Interviewer: The target is the uncharacterized FAD-binding protein C1783.01 from Schizosaccharomyces pombe.

Target sequence: YGIFAAPILDVRVLTNPGAVKRTYNLCLDISKYPLLEGKDWKIGGSFGIMPPNSDAEVLHLAHLLKIPQHELYVTKVLRTNGGRWPTIWGEDKPRCLYTSLYHIFKWCSDFISKPPTKSLIRLLAEHTLNPVEKSVLLALSDFRQDESYCRICTQSCVTLPDILEAFPSCHPPVDHLISALPQLMPRWYSISNDPSLANKRLEMAFTVQEYHSPNGQSRTGICTGFLEDLALAFLKARHDGSLANKKFTVPMFRGVQQNPFAK

Starting antibody Fv: VH: EVQLVQSGAEVKKPGESLRISCKGSGYTFTEYYMHWVRQAPGQGLEWMGGISPNSGGTGYNQKFKGRVTISADKSISTAYLQWSSLKASDTAMYYCARSYYLGYEQSWFDPWGQGTLVTVSS VL: AIQLTQSPSSLSASVGDRVTITCSATQSLSYMHWYLQKPGQSPQLLIYLGSDRASGVPDRFSGSGSGTDFTLKISRVEAEDVGVYYCMQSLQYPWTFGQGTKVEIK

All structures and binding outcomes here are predictions, with no measurements behind them.

How does the first variant, HC G57K with HC L102M, compare with the start?

Designer: It probably performs far worse. HC and LC mark the binder's heavy and light chains, each numbered sequentially; unprefixed residues are the target's. HC G57 grazes N16 and P17, and HC L102 rests against L235 and K236. The variant has no reliable pose, so I can't assign blame. The start remains the working design.

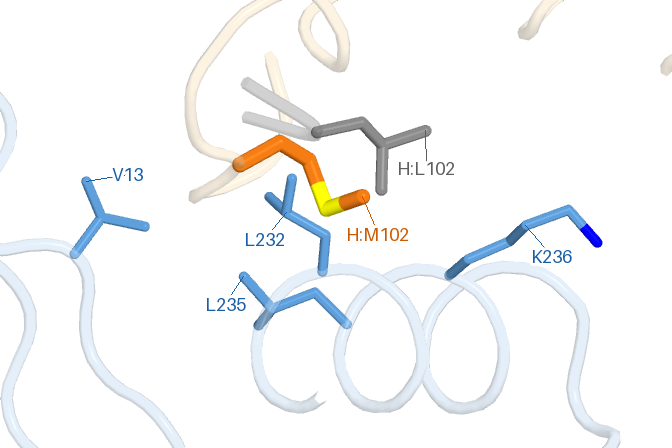
HC L102M, with the old side chain gray, the new one orange, and target residues V13, L232, L235 and K236 blue. The close-ups each come from a single predicted structure, whose polar contacts are dashed; the description keeps to bonds found in a majority of the models.

Interviewer: How do you rate HC Y100W with HC Y101D?

Designer: Very harmful, most likely. HC Y100 lies against L235 and H239 and hydrogen-bonds to R238 and the L235 backbone, while HC Y101 contacts V13 and Y24. With both tyrosines replaced, the binder can't be placed with confidence.

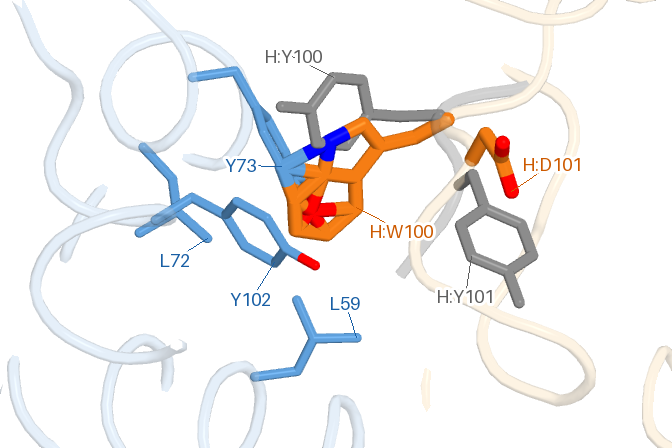
HC Y100W and HC Y101D, with the old binder overlaid on the new pose, beside L59, L72, Y73 and Y102.

Interviewer: Do HC S99G and HC Y101D make a better binder?

Designer: Yes, slightly, by prediction, and both are kept. The aspartate gives up the tyrosine's packing and hydrogen bond with Y24 and only brushes V13. The pose shifts: HC Y104 gains a backbone hydrogen bond to Y24 and packing against L232, while HC E31 loses its salt bridge to R238. The glycine has no steady contact but may help the loop rearrange.

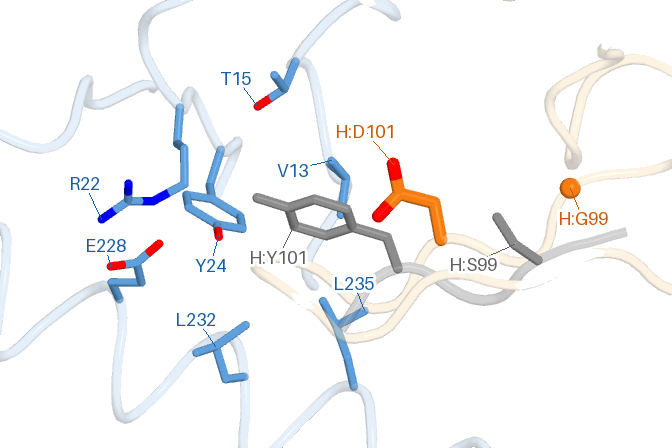
HC Y101D and HC S99G, with target residues including V13, Y24 and L232.

Interviewer: How do HC N54Y and HC G99S compare with that working design?

Designer: They probably outperform it, and both carry forward. The tyrosine just reaches R12, the restored serine has no steady contact, and HC Y33 gains packing against T15. Neither substitution can be credited alone.

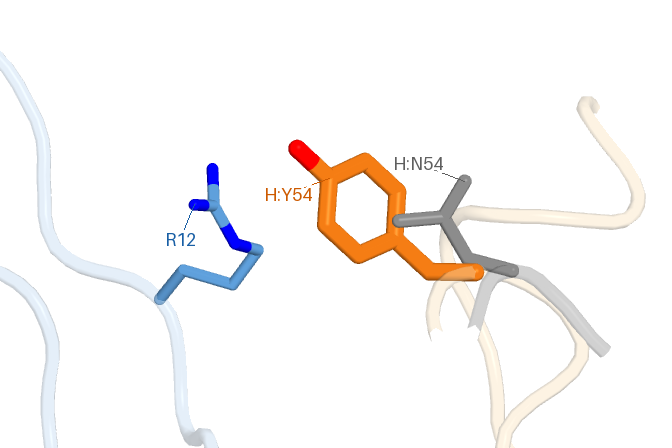
HC N54Y beside R12.

Interviewer: Rate HC Y54N, HC S107N and LC Q92R.

Designer: Harmful, most likely. Neither asparagine holds the target. The arginine gains a salt bridge to E210 and a hydrogen bond to S218, but approaches the positively charged R22. Hydrogen bonds from HC Y33 to the V13 backbone and LC Y48 to H239 disappear, which may outweigh the gains.

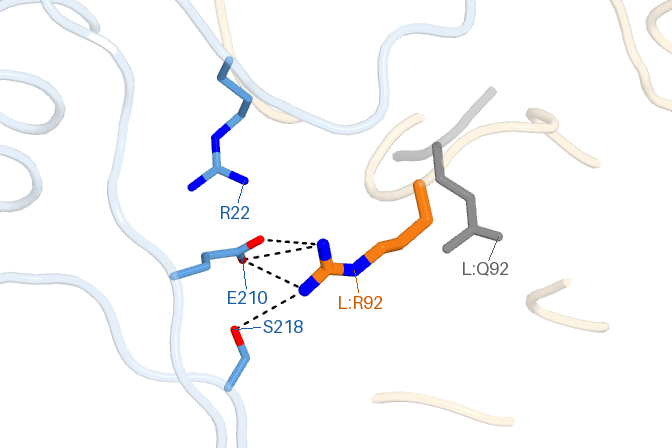
LC Q92R with R22, E210 and S218.

Interviewer: Does HC Y54N with HC G59N improve binding?

Designer: No, it is predicted to be far worse, with no dependable pose. HC G59 makes a backbone-to-backbone hydrogen bond with P17. Such a close approach may leave little room for a side chain, though that substitution isn't isolated.

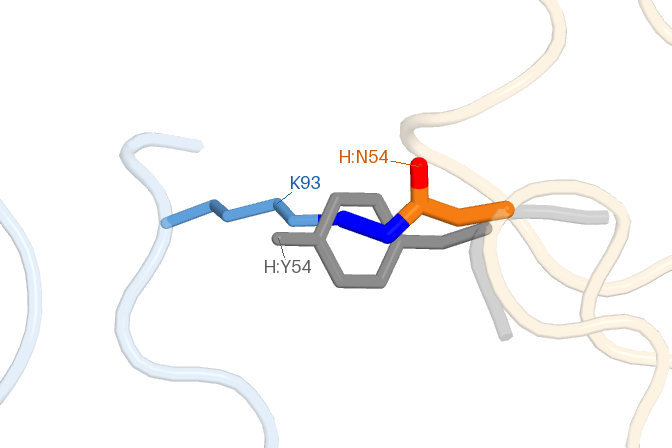
HC Y54N near K93, with the old binder overlaid on the new pose.

Interviewer: Evaluate HC Y54N, HC Y100H and HC S107N.

Designer: They probably underperform the working design. Histidine only skims H239, where tyrosine packs, and the asparagines' own contacts are unchanged. Despite gains elsewhere, HC Y33 loses its V13 hydrogen bond and T15 packing, which may contribute.

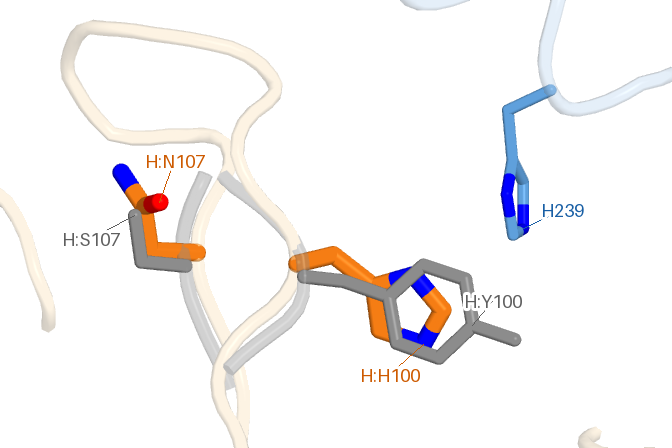
HC Y100H and HC S107N with H239.

Interviewer: What is your rating of HC T30D, HC Y54N, HC Y100F and LC Q92R?

Designer: Slightly beneficial, most likely, so all four enter the working design. Phenylalanine keeps the packing against H239, suggesting the hydroxyl is dispensable. The arginine again pairs with E210 near R22, and HC H35 now meets P17. Neither HC D30 nor HC N54 has a steady contact.

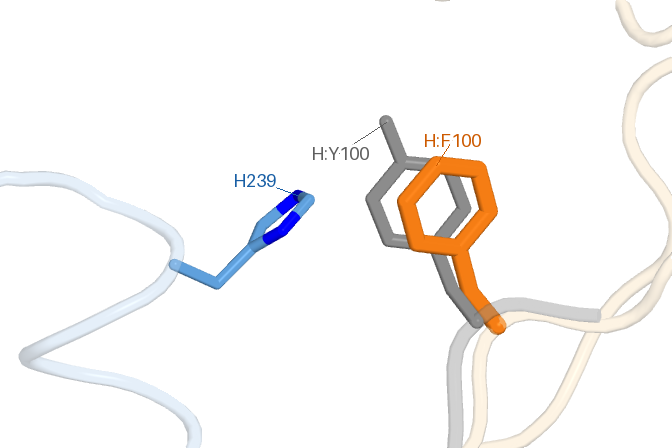
HC Y100F beside H239.

Interviewer: Does LC L91Y alone make a better binder?

Designer: No, a worse one is predicted. Leucine has no steady contact, and tyrosine merely brushes S218. Some contacts form elsewhere, but the hydrogen bonds from HC Y33 to V13 and HC G59 to P17 go. In this setting, the larger ring may nudge the binder away from that stretch.

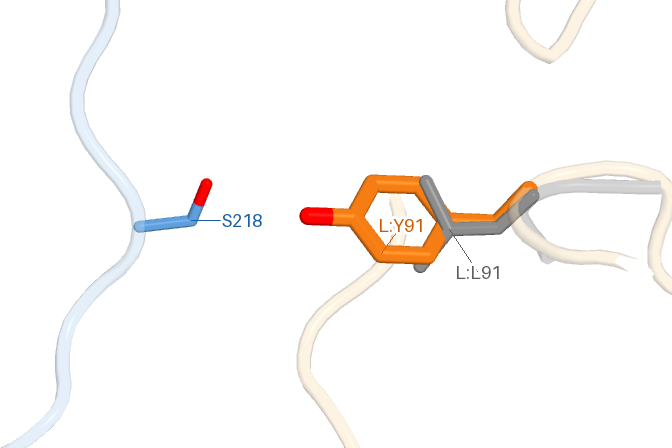
LC L91Y beside S218.

Interviewer: How does HC F100H compare?

Designer: It probably does slightly better, and it stays. Histidine touches H239 more lightly than phenylalanine, so the contacts don't explain the gain. Firm packing from this position appears unnecessary.

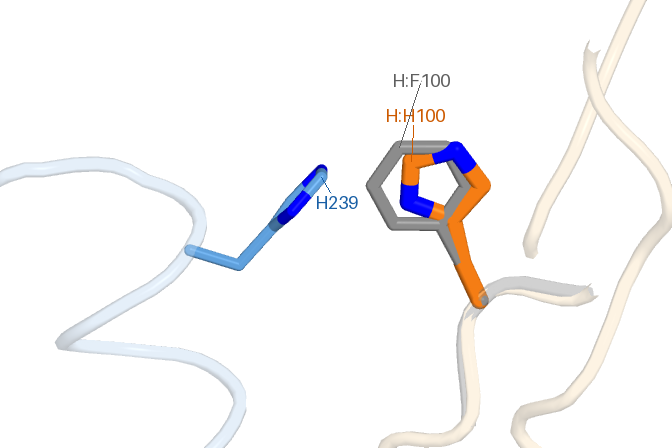
HC F100H beside H239.

Interviewer: Rate HC D30T, LC S90H and LC L91Y.

Designer: Slightly harmful, most likely. None of these positions steadily contacts the target before or after. HC Q106 gains packing and a hydrogen bond with L232, leaving the decline unexplained.

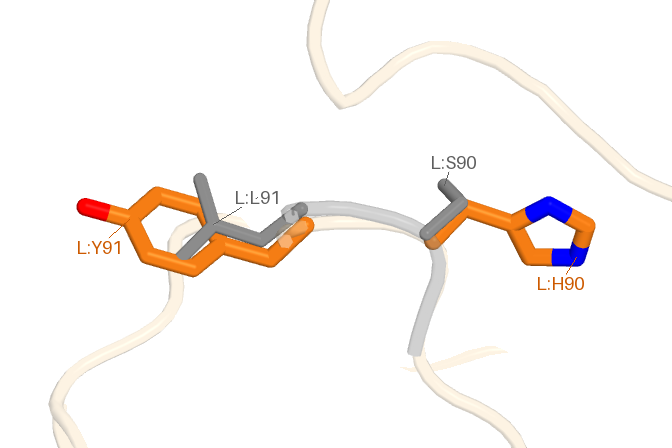
LC L91Y and LC S90H, with no target residue close enough to draw.

Interviewer: Does HC Y104R with LC L91Y improve the binder?

Designer: Yes, a slight gain is predicted, and both are adopted. Arginine keeps the old tyrosine's packing against R22 and L232 and its backbone hydrogen bond to Y24, adding packing and a salt bridge with E228. Its long stem and charged tip plausibly suit this mixed patch, despite the like charge of R22. LC Y91 just reaches E210, and I can't separate their contributions.

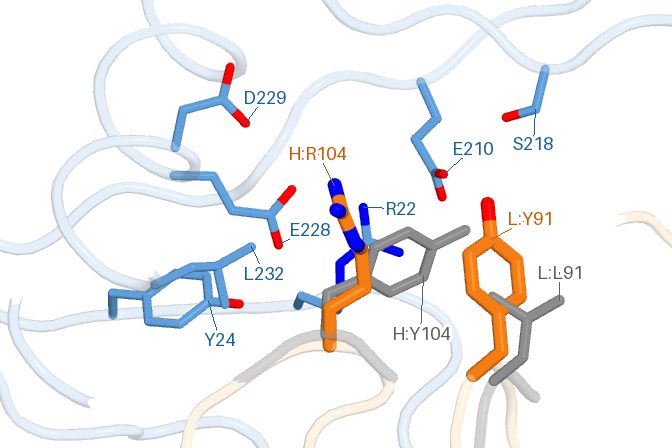
HC Y104R and LC L91Y, with target residues including R22, Y24, E210, E228 and L232.

Interviewer: Evaluate HC D30T, HC S107Q and LC R92Q.

Designer: They probably fall short of the working design. Neither HC position has a steady contact. LC Q92 gives up the E210 salt bridge, though HC R104 picks one up. Contacts from HC Y33 to T15, and from HC H35 and HC G59 to P17, are lost, so a looser hold on that loop may be responsible.

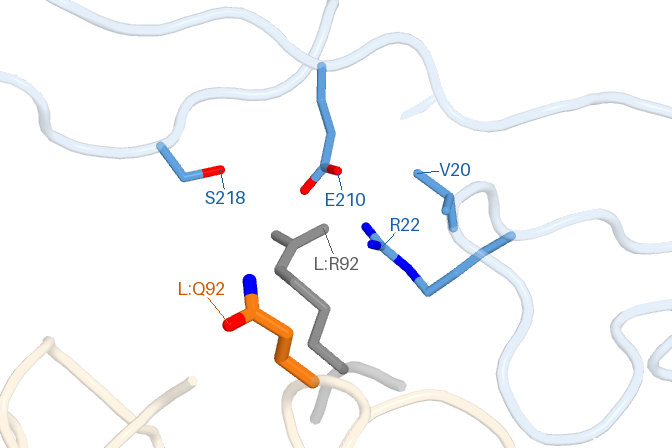
LC R92Q with V20, R22, E210 and S218.

Interviewer: How do you rate HC Y33F, HC G57F, HC G59F and HC R104L?

Designer: Very harmful, most likely, and no trustworthy pose emerges. HC Y33 loses the hydroxyl that can bond to the V13 and T15 backbones, two glycines near P17 become bulky, and leucine cannot form a salt bridge with E228. Any of these could matter.

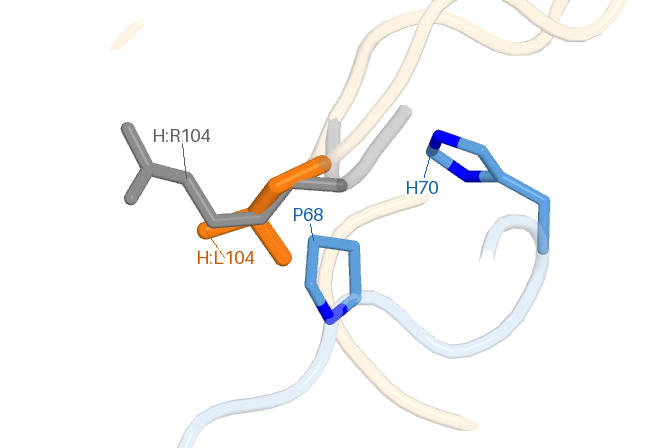
HC R104L near P68 and H70, with the old binder overlaid on the new pose.

Interviewer: Do HC Y33M, HC R104F and HC Q106S make a better binder?

Designer: No, a far worse one is expected, again without a reliable pose. Methionine lacks the tyrosine's hydroxyl and ring, phenylalanine offers E228 no charge, and serine may be too short to reach L232 as glutamine does. Their individual costs are unknown.

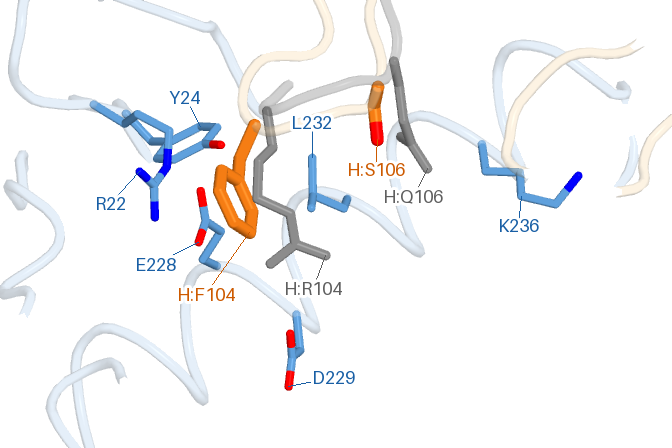
HC R104F and HC Q106S, with target residues including R22, Y24, E228 and L232.

Interviewer: How do HC D30T, HC D101N, HC S107N, LC S28W and LC R92Q compare?

Designer: They probably outperform the working design slightly, and all are kept. HC N101 settles against V13, which aspartate only brushes, perhaps because a neutral amide is easier to place beside a nonpolar residue. The LC R92 salt bridge goes, but LC Y91 now hydrogen-bonds to E210. LC W28 grazes Q217, while HC T30 and HC N107 have no steady contact. Some packing at T15 and P17 is lost, and no single substitution earns the credit.

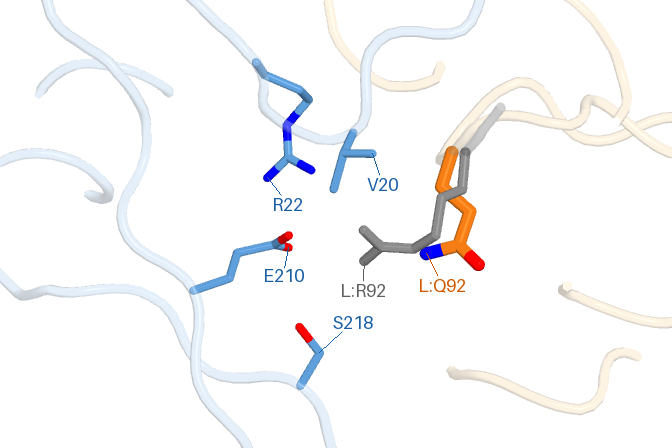
LC R92Q with V20, R22, E210 and S218.

Interviewer: Which design is best overall?

Designer: That one, predicted to be far better than the start, with a confidently modelled interface. Its net substitutions are HC Y100H, HC Y101N, HC Y104R, HC S107N, LC S28W and LC L91Y.

Final sequence: VH: EVQLVQSGAEVKKPGESLRISCKGSGYTFTEYYMHWVRQAPGQGLEWMGGISPNSGGTGYNQKFKGRVTISADKSISTAYLQWSSLKASDTAMYYCARSHNLGREQNWFDPWGQGTLVTVSS VL: AIQLTQSPSSLSASVGDRVTITCSATQWLSYMHWYLQKPGQSPQLLIYLGSDRASGVPDRFSGSGSGTDFTLKISRVEAEDVGVYYCMQSYQYPWTFGQGTKVEIK

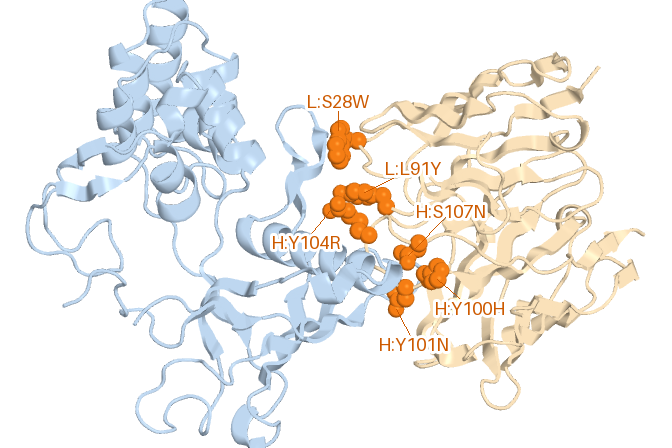
The final complex, with the target pale blue, the binder pale orange, and side chains that differ from the start as orange spheres.

Interviewer: What does this target want from a binder?

Designer: The predictions favor holding two patches. At the loop from T15 to G18, they favor tyrosines and a close backbone approach: HC Y33 bonds to the T15 backbone and lies against P17, LC Y93 covers P17 and G18, and HC G59 bonds to P17. Nearby, the neutral HC N101 meets V13.

Along the helix, they favor nonpolar side chains, with HC L102 against L235 and H239, HC W108 against H239 and LC L49 against K236. Long polar ones complete that patch: HC R104 pairs with E228, and HC Q106 packs and bonds at L232. A hydrogen bond from LC Y91 can serve E210, although that tyrosine fares well only in some combinations.

They disfavor variants that enlarge HC G57 or HC G59, or replace HC Y33 and HC R104 together, though all that evidence comes from combined substitutions. They also caution against trading away hydrogen bonds to the stretch from V13 to P17 for new contacts elsewhere.